# Study Questions: An Antibody Against Isochorismatase

The target is isochorismatase from Streptomyces; this sequence may be one domain of it: MAMTLAQLRNDVADVLGEDPADIPDDENLVDYGLDSVRLMSLAGRWNRDHGIEVAVTDLSEEPALEKWAVLLGVTG

The starting binder is an antibody heavy chain (HC) and light chain (LC), each numbered sequentially: VH: EVQLVESGGDLVKPGGSLKLSCAASRFDEDVDVMSWVRQTPDKRLEWVATIRKSGSRKYYPDSVKGRFTISRDNAKNTLYLQMSSLRSEDTAMYYCARFAKGALEYWGQGTSVTVSS VL: DVVMTQTPLSLPVSLGDQASISCRSSQSFLDLLAYNRLHWYLQKPGQSPKVLMYKVSERASGVSDRFSGSGSGTDFTLKISRVEAEDLGVYFCSQVLYLQYTFGAGTKLELK

Co-folded model of the target and the binder:
């Protein structure tokens, strides 16, 4: 199953311990608590749950929700 | 443009309580992280609280944890700081500020709190 | 706990001088997500602090190109190539981690 934007937002909110409404679309998630451990946890989750293979280095280049949506092929 | 106006600063005795307010011209529709920062008489800046848009997460330094509570009413575009068990070292100008681009980009003019017997 | 140490605490200058302000963090914040969290603020007399520089070297909107920032890891520097009267005030460095902030003690830039 392709990942949706709502699922992406919820996954990010979950690893940060935040409400999904608190996850910015276009700001750097490191300011919001993202670190290497949480990033690797997300990449592992997306591989297990959606079969997505994305390089952690690509995710870390611009760690923002809208950039990740493009990289992950998120649909609607 | 975001404008922030603090109010509620006063002279209080040690052990007392005070509630500060910060009126914002508007809160951001997307994300709106708000903070209180105080400037003590020696002009040092000290962060005292942060709250996320939903209000679900609140952050405090150890110096005020358990004594100060940040809250917000998004319908009224208002941020609050409830202070209790006040001490002389809490004497400061209290600013509200809004996070953007990794920093506190918008600041109010401040409201003065004096804790003195 | 992160401690930010600014030097000097007072920097007397003449207009037209070059000025340099140092900020040292007790901890480095570099990890696999390489990200500089150091910012600079200027508080002019009688005003609230205002952001001057984001992320070490990115000037805030309206900030003169006479200001430049550099550094990484634990050591950071703000430079003013030619001090003007509008630059006088107190400069603070700051770091943020998980929306929690630490400020330096400030450097007062003032006329001799």
């Amino acid at each position: 199953m392709a990942m949706t934007l709502a699922q992406l937002r919820n996954d990010v909110a979950d690893v940060l311990g935040e409400d999904p409404a608190d996850i910015p679309d276009d700001e750097n998630l490191v300011d919001y608590g993202l670190d290497s451990v949480r990033l690797m946890s997300l990449a592992g989750r997306w591989n297990r749950d959606h079969g997505i293979e994305v390089a952690v280095t690509d995710l870390s280049e611009e760690p923002a929700l809208e950039k990740w949506a493009v990289l992950l092929g998120v649909t609607g | 443009e975001v404008q922030l106006v603090e109010s509620g600063g006063d002279l209080v005795k040690p052990g007392g309580s005070l509630k500060l307010s910060c009126a914002a011209s508007r809160f951001d529709e997307d994300v709106d992280v708000m903070s209180w920062v105080r400037q003590t008489p020696d002009k040092r800046l000290e962060w005292v609280a942060t709250i996320r848009k939903s209000g679900s997460r609140k952050y405090y330094p150890d110096s005020v944890k358990g004594r100060f509570t940040i809250s917000r009413d998004n319908a009224k575009n208002t941020l609050y700081l409830q202070m209790s068990s006040l001490r002389s070292e809490d004497t400061a100008m209290y600013y509200c500020a809004r996070f953007a681009k990794g920093a506190l980009e918008y600041w109010g003019q401040g409201t003065s709190v004096t804790v003195s017997s | 706990d992160v401690v930010m140490t600014q030097t000097p605490l007072s920097l007397p200058v003449s207009l037209g001088d070059q000025a340099s302000i140092s900020c040292r963090s007790s901890q480095s914040f570099l990890d696999l997500l390489a990200y500089n969290r150091l910012h600079w603020y200027l508080q002019k007399p009688g005003q609230s602090p205002k952001v001057l520089m984001y992320k070490v070297s990115e000037r805030a909107s309206g900030v003169s190109d006479r200001f430049s920032g550099s550094g990484s890891g634990t050591d950071f520097t703000l430079k003013i190539s030619r001090v003007e009267a509008e630059d006088l005030g107190v400069y603070f460095c700051s770091q943020v981690l998980y929306l929690q902030y630490t400020f330096g003690a400030g450097t007062k830039l003032e006329l001799k």

Every structure, contact and binding effect described here is a computer prediction, not a measurement.

1. Q: In CDR-H2, HC Ser56 makes slight contact with target Asp19 and Asp22, while HC Tyr59 hydrogen-bonds to target Glu18. True or false: HC Ser56Ala/Tyr59Phe makes the antibody a weaker binder of the target.

A: False; predicted binding barely shifts, and the best design so far remains the starting one. Neither new side chain keeps a lasting contact, and LC Leu33 also loses its packing against target Leu39. Both swaps remove a hydroxyl group. Perhaps little is lost because HC Arg52 and Arg57 still pair with Glu18.

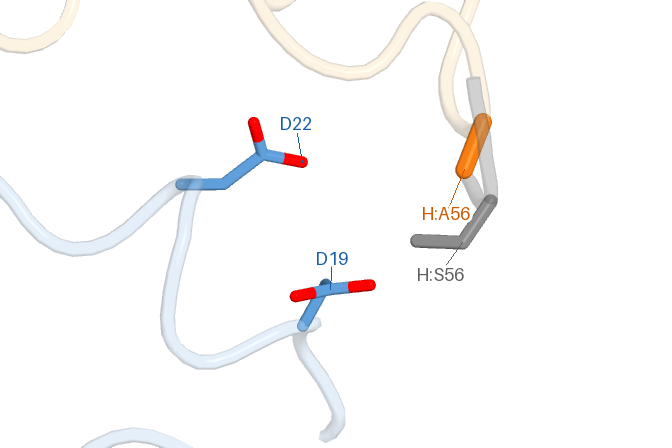
Close-up of HC Ser56Ala, with the old side chain in gray, the new one in orange and target Asp19 and Asp22 in blue. In every panel, a dashed line is a polar contact in that particular model; the description keeps to bonds found in a majority of the models.

2. Q: LC Tyr35 sits in CDR-L1 and has no lasting contact with the target in the best design so far. Is LC Tyr35Lys deleterious to binding of the target?

A: No, it is predicted to be neutral, and the swap is not carried forward. Lys35 finds no lasting contact either. Nearby, LC Asp31 now lies against target Asp35, an uneasy pairing of two negative charges, but also hydrogen-bonds to the backbone of target Ser36. The small effect plausibly reflects a position that touches nothing before or after.

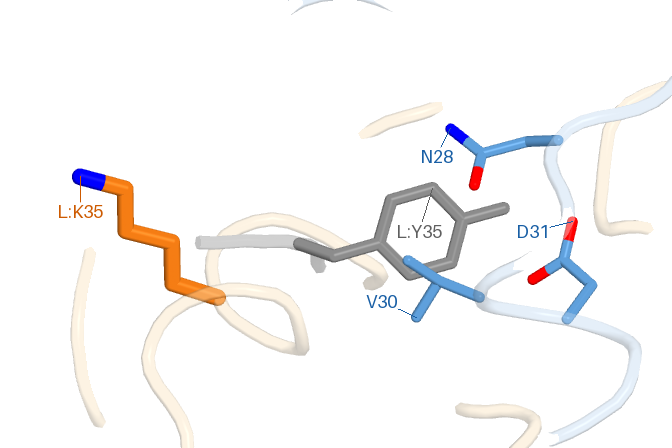
Close-up of LC Tyr35Lys, with target Asn28, Val30 and Asp31 drawn.

3. Q: The same CDR-L1 residue, still without a lasting contact, now loses its whole side chain. LC Tyr35Gly: keep or toss, binding-wise?

A: Either. Predicted binding is unaffected, and the best design so far stays as it was. Gly35 touches nothing on the target, though LC Tyr98 now also packs against target Tyr32. As with Lys, the likely reason is that Tyr35 contributes little in this design.

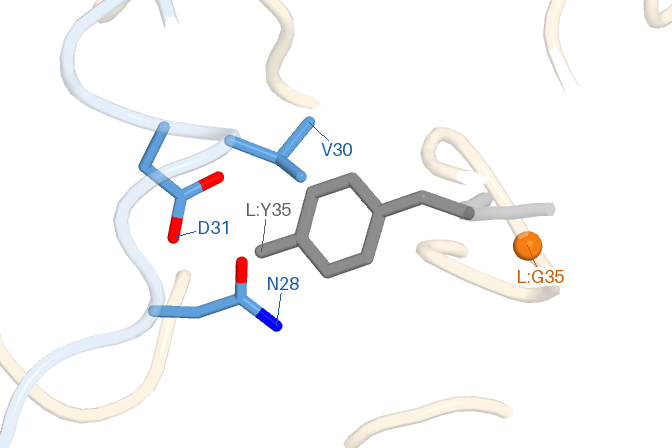
Close-up of LC Tyr35Gly, with target Asn28, Val30 and Asp31 drawn.

4. Q: LC Leu32, in CDR-L1, only grazes target Ser36. LC Leu99, in CDR-L3, rests against target Asp31 and Tyr32. Quick q: does LC Leu32Phe/Leu99Phe make the antibody bind the target better?

A: Yes, predicted binding goes up, and this variant becomes the best design so far, with both swaps carried forward. Phe32 reaches target Ser36, Met40 and Val56, while Phe99 keeps Tyr32 but gives up Asp31. Elsewhere, HC Val33 loses its contact with Tyr32, and HC Arg57 loses its salt bridge with Glu18. Broader nonpolar contact from the larger Phe32 may help, but the swaps come together, so neither can claim the gain.

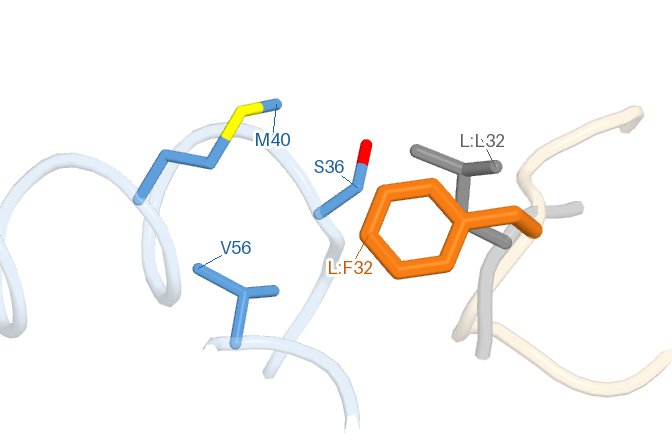
Close-up of LC Leu32Phe, with target Ser36, Met40 and Val56 drawn.

5. Q: HC Arg57, in CDR-H2, uses its side chain to hydrogen-bond to the backbone of target Gly17. Would HC Arg57Ile strengthen how the antibody grips the target?

A: No, it is predicted to weaken the grip, so Arg57 stays. Ile57 makes only slight contact with target Glu18 and Asp19. A likely reason is that a nonpolar side chain can neither replace the hydrogen bond nor offer a positive charge to these acids.

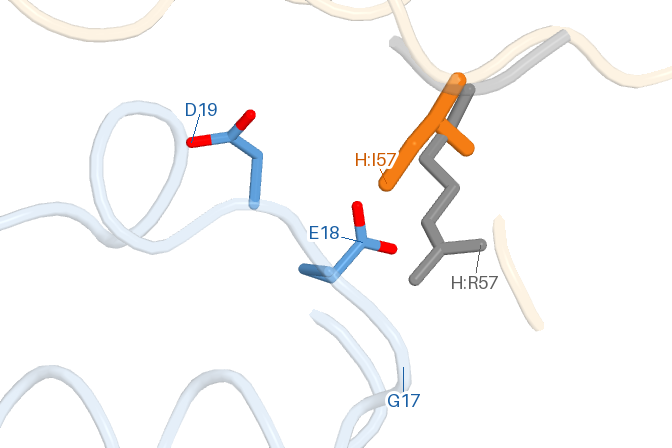
Close-up of HC Arg57Ile, with target Gly17, Glu18 and Asp19 drawn.

6. Q: HC Arg57 again starts with its hydrogen bond to the backbone of target Gly17. Sort HC Arg57Glu into one of three bins: stronger binder, weaker binder, or no change.

A: Weaker binder, by prediction; the best design so far is unchanged. The hydrogen bond disappears, and Glu57 sits near target Glu18 and Asp22. All three are acidic, so repulsion between negative charges probably contributes.

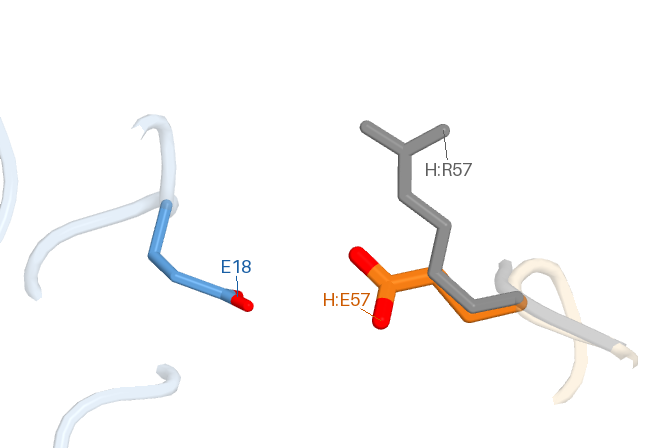
Close-up of HC Arg57Glu, the old binder laid onto the new pose, with target Glu18 drawn.

7. Q: HC Arg52, in CDR-H2, forms a salt bridge with target Glu18, lies against target Asp22 and hydrogen-bonds to Asp22's backbone. True or false: HC Arg52Thr makes the antibody a weaker binder of the target.

A: False; it is predicted to become a stronger binder. The variant is the new best design so far, adding Thr52 to the two LC Phe residues. Thr52 hydrogen-bonds to Asp22, and HC Arg57 regains a salt bridge with Glu18. The backbones of HC Lys53 and Lys101 gain hydrogen bonds to Asp22 and target Glu27, while HC Tyr59 loses its bond to Glu18. One possible reason is that two positive side chains no longer compete for Glu18.

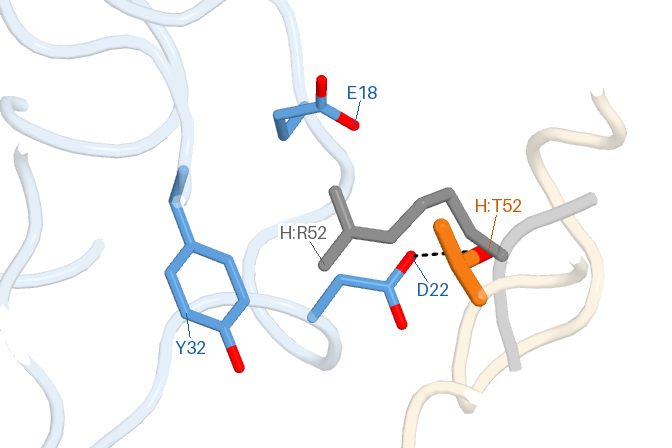
Close-up of HC Arg52Thr, with target Glu18, Asp22 and Tyr32 drawn.

8. Q: In the best design so far, HC Arg57 both hydrogen-bonds to the backbone of target Gly17 and pairs with target Glu18. Is HC Arg57Tyr deleterious to binding of the target?

A: Yes, it is predicted to be deleterious, and Arg57 is retained. Tyr57 does lie against Gly17, Glu18 and Asp19, and HC Tyr59 regains a hydrogen bond to Glu18. HC Ser56 trades its hydrogen bond to Asp22 for one to Asp19, and the HC Lys101 backbone loses its bond to Glu27. Contact alone seems insufficient here, perhaps because Tyr lacks the positive charge that suits Glu18.

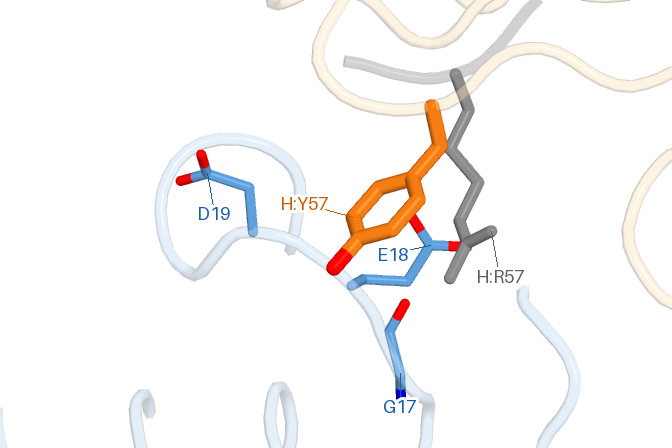
Close-up of HC Arg57Tyr, with target Gly17, Glu18 and Asp19 drawn.

9. Q: HC Gly102, in CDR-H3, has no side chain; its backbone hydrogen-bonds to target Asp31. HC Gly102Arg: keep or toss, binding-wise?

A: Toss; predicted binding worsens by a wide margin, and Gly102 stays. The model finds no placement of this variant on the target that can be trusted, so its new contacts can't be read. A plausible reason is size: a long side chain appears where there was none.

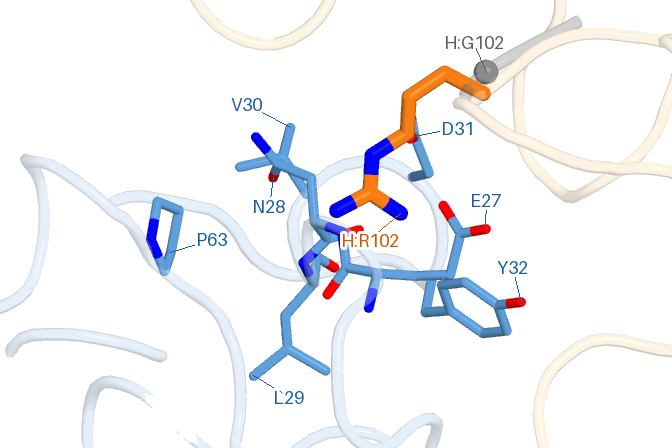
Close-up of HC Gly102Arg, the variant laid onto the earlier design's pose, with target residues including Glu27, Asp31 and Tyr32 drawn.

10. Q: HC Phe99, also in CDR-H3, packs against target Asp31 and Tyr32. Quick q: does HC Phe99Arg make the antibody bind the target better?

A: No, it is predicted to bind far worse, and Phe99 stays. Yet Arg99 forms salt bridges with target Glu27 and Asp31 and still lies against Asp31 and Tyr32. HC Val33 also gains contact with Tyr32, and HC Tyr59 with Glu18, while the HC Lys101 backbone loses Glu27. The contacts don't explain so large a drop; the site may favor a nonpolar side chain over a charged one.

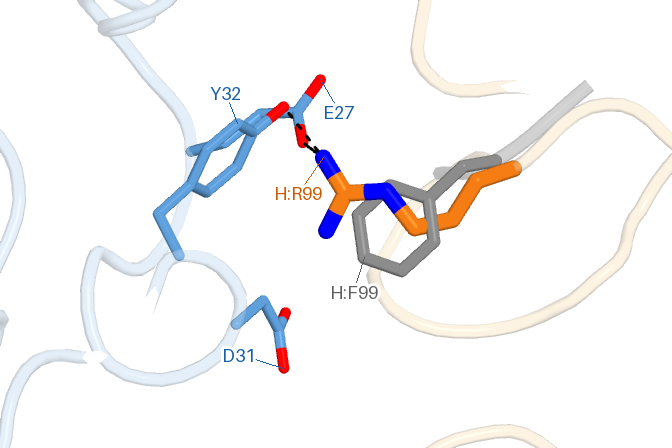
Close-up of HC Phe99Arg, with target Glu27, Asp31 and Tyr32 drawn.

11. Q: HC Val31, in CDR-H1, lies against target Pro24 and Tyr32. Would HC Val31Lys strengthen how the antibody grips the target?

A: No, predicted binding stays roughly where it was, and Val31 is kept. Lys31 has no lasting contact. HC Lys53 loses its backbone bond to Asp22 but gains a salt bridge with Glu27, and HC Tyr59 gains a hydrogen bond to Glu18. HC Arg57 loses its salt bridge with Glu18, and the HC Lys101 backbone its bond to Glu27. Gains and losses may roughly cancel.

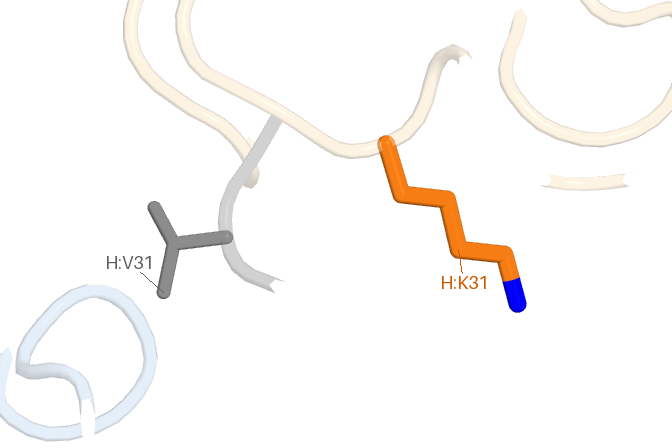
Close-up of HC Val31Lys, the old binder laid onto the new pose, with no target residue close enough to be drawn.

12. Q: HC Phe99 is once more packed against target Asp31 and Tyr32. Sort HC Phe99Ile into one of three bins: stronger binder, weaker binder, or no change.

A: Weaker binder, and by a large predicted margin; Phe99 remains. The antibody settles differently on the target, Ile99 has no lasting contact, and LC Arg37 picks up a salt bridge with Asp31. Ile is nonpolar but smaller than Phe and not aromatic, so it may not fill the same space.

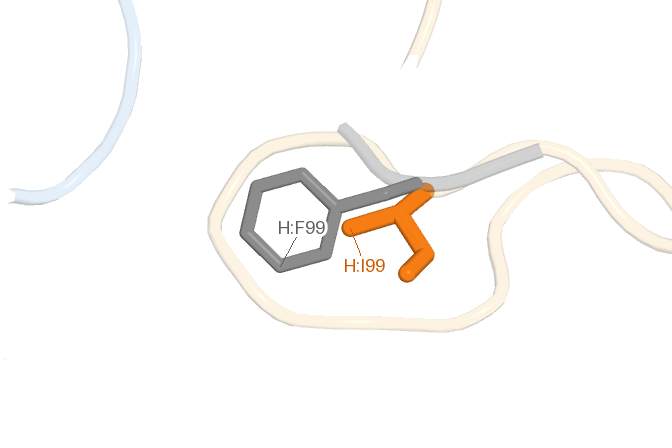
Close-up of HC Phe99Ile, the old binder laid onto the new pose, with no target residue close enough to be drawn.

13. Q: LC Tyr98, in CDR-L3, packs against target Gly33. True or false: LC Tyr98Leu makes the antibody a weaker binder of the target.

A: False; it is predicted to become a far stronger binder. This variant is now the best design so far, and Leu98 joins the swaps carried forward. Leu98 lies against target Tyr32 instead of Gly33, and HC Val33 also touches Tyr32. A likely contribution is the match between nonpolar side chains and the Tyr32 ring, though these few contacts hardly account for the size of the gain.

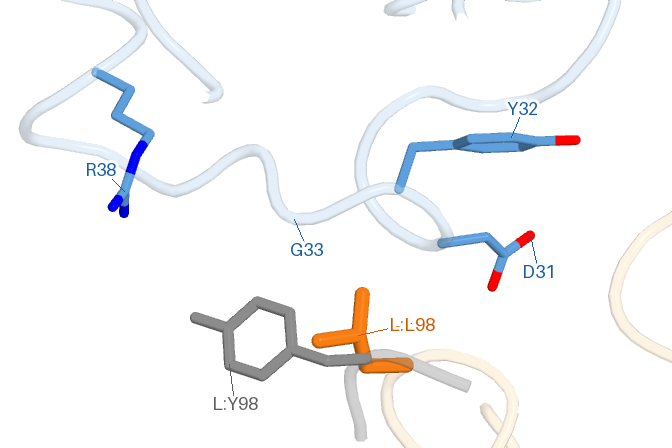
Close-up of LC Tyr98Leu, with target Asp31, Tyr32, Gly33 and Arg38 drawn.

14. Q: In the best design so far, LC Tyr35 does engage the target: it lies against Asn28, Val30 and Asp31 and hydrogen-bonds to Asp31. Is LC Tyr35Glu deleterious to binding of the target?

A: Yes, it is predicted to be deleterious, so Tyr35 stays. Glu35 keeps none of those contacts. LC Asp31 moves up against target Asp35, negative beside negative, and LC Arg37 touches Val30. A negative side chain is probably a poor match for the acidic target Asp31.

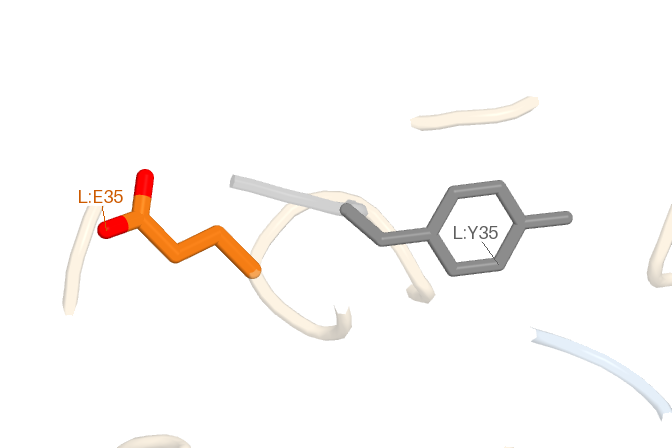
Close-up of LC Tyr35Glu, the old binder laid onto the new pose, with no target residue close enough to be drawn.

15. Q: LC Val56, in CDR-L2, has no lasting contact with the target. LC Val56Ala: keep or toss, binding-wise?

A: Either. Predicted binding is unaffected, and the best design so far stands without this swap. Ala56 makes no lasting contact either, so trimming a side chain that isn't engaged plausibly costs little.

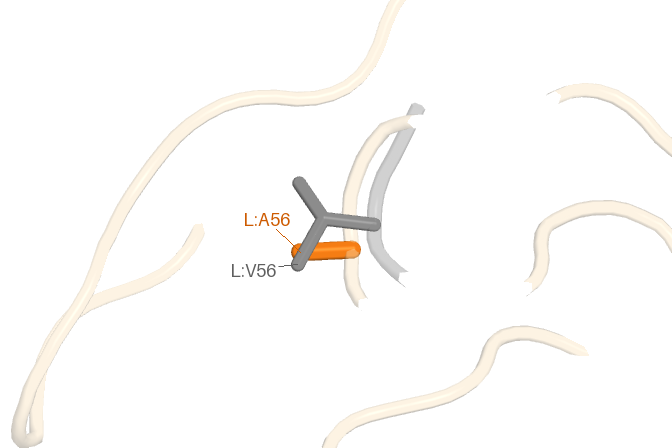
Close-up of LC Val56Ala, with no target residue close enough to be drawn.

16. Q: HC Phe99 still packs against target Asp31 and Tyr32. Quick q: does HC Phe99Trp make the antibody bind the target better?

A: No, it is predicted to bind far worse, and Phe99 is kept. Trp99 still lies against Asp31 but loses Tyr32, as does HC Val33. Trp is aromatic but larger than Phe, so the space may not accommodate it well.

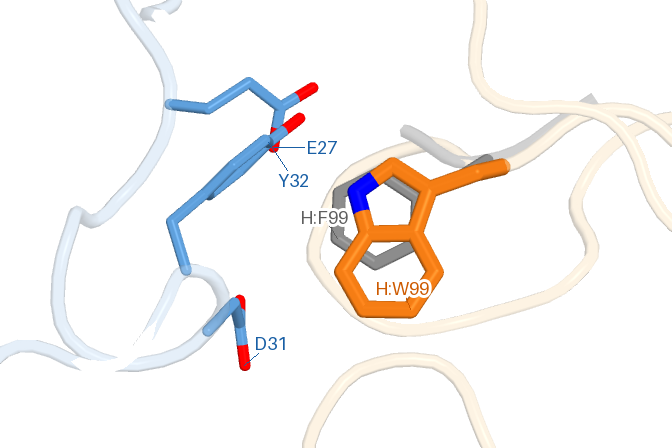
Close-up of HC Phe99Trp, with target Glu27, Asp31 and Tyr32 drawn.

The best design overall is the one from question 13. It carries HC Arg52Thr and LC Leu32Phe/Tyr98Leu/Leu99Phe, and it is predicted to bind far better than the starting antibody: VH: EVQLVESGGDLVKPGGSLKLSCAASRFDEDVDVMSWVRQTPDKRLEWVATITKSGSRKYYPDSVKGRFTISRDNAKNTLYLQMSSLRSEDTAMYYCARFAKGALEYWGQGTSVTVSS VL: DVVMTQTPLSLPVSLGDQASISCRSSQSFLDFLAYNRLHWYLQKPGQSPKVLMYKVSERASGVSDRFSGSGSGTDFTLKISRVEAEDLGVYFCSQVLLFQYTFGAGTKLELK

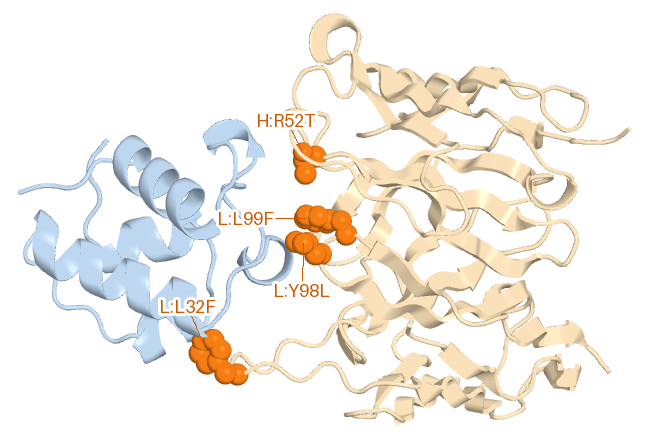
The whole final complex, with the target in pale blue, the binder in pale orange and the side chains that differ from the start as orange spheres.

What does this target want from a binder? The predictions favor a nonpolar center around target Tyr32, flanked by a positive charge facing Glu18. At HC 99, keep Phe: Arg, Ile and Trp are all predicted to be far worse. At HC 57, keep Arg, which can pair with Glu18 and hydrogen-bond to Gly17's backbone; Ile, Glu and Tyr all weaken predicted binding. At HC 52, a small polar Thr facing Asp22 is favored over Arg, so more positive charge is not always better. At HC 102, keep Gly and avoid a bulky side chain such as Arg.

On the light chain, Leu is strongly favored over Tyr at 98. Phe at 32 and 99 is favored as a pair, with each one's share unknown. At LC 35, Lys and Gly look harmless in the starting design, but once Tyr35 engages Asp31, Glu is unfavorable. HC 31 and LC 56 tolerate the swaps tried, as do HC 56 and 59 when changed together in the starting design. Above all, avoid placing acidic side chains against the target's own acids.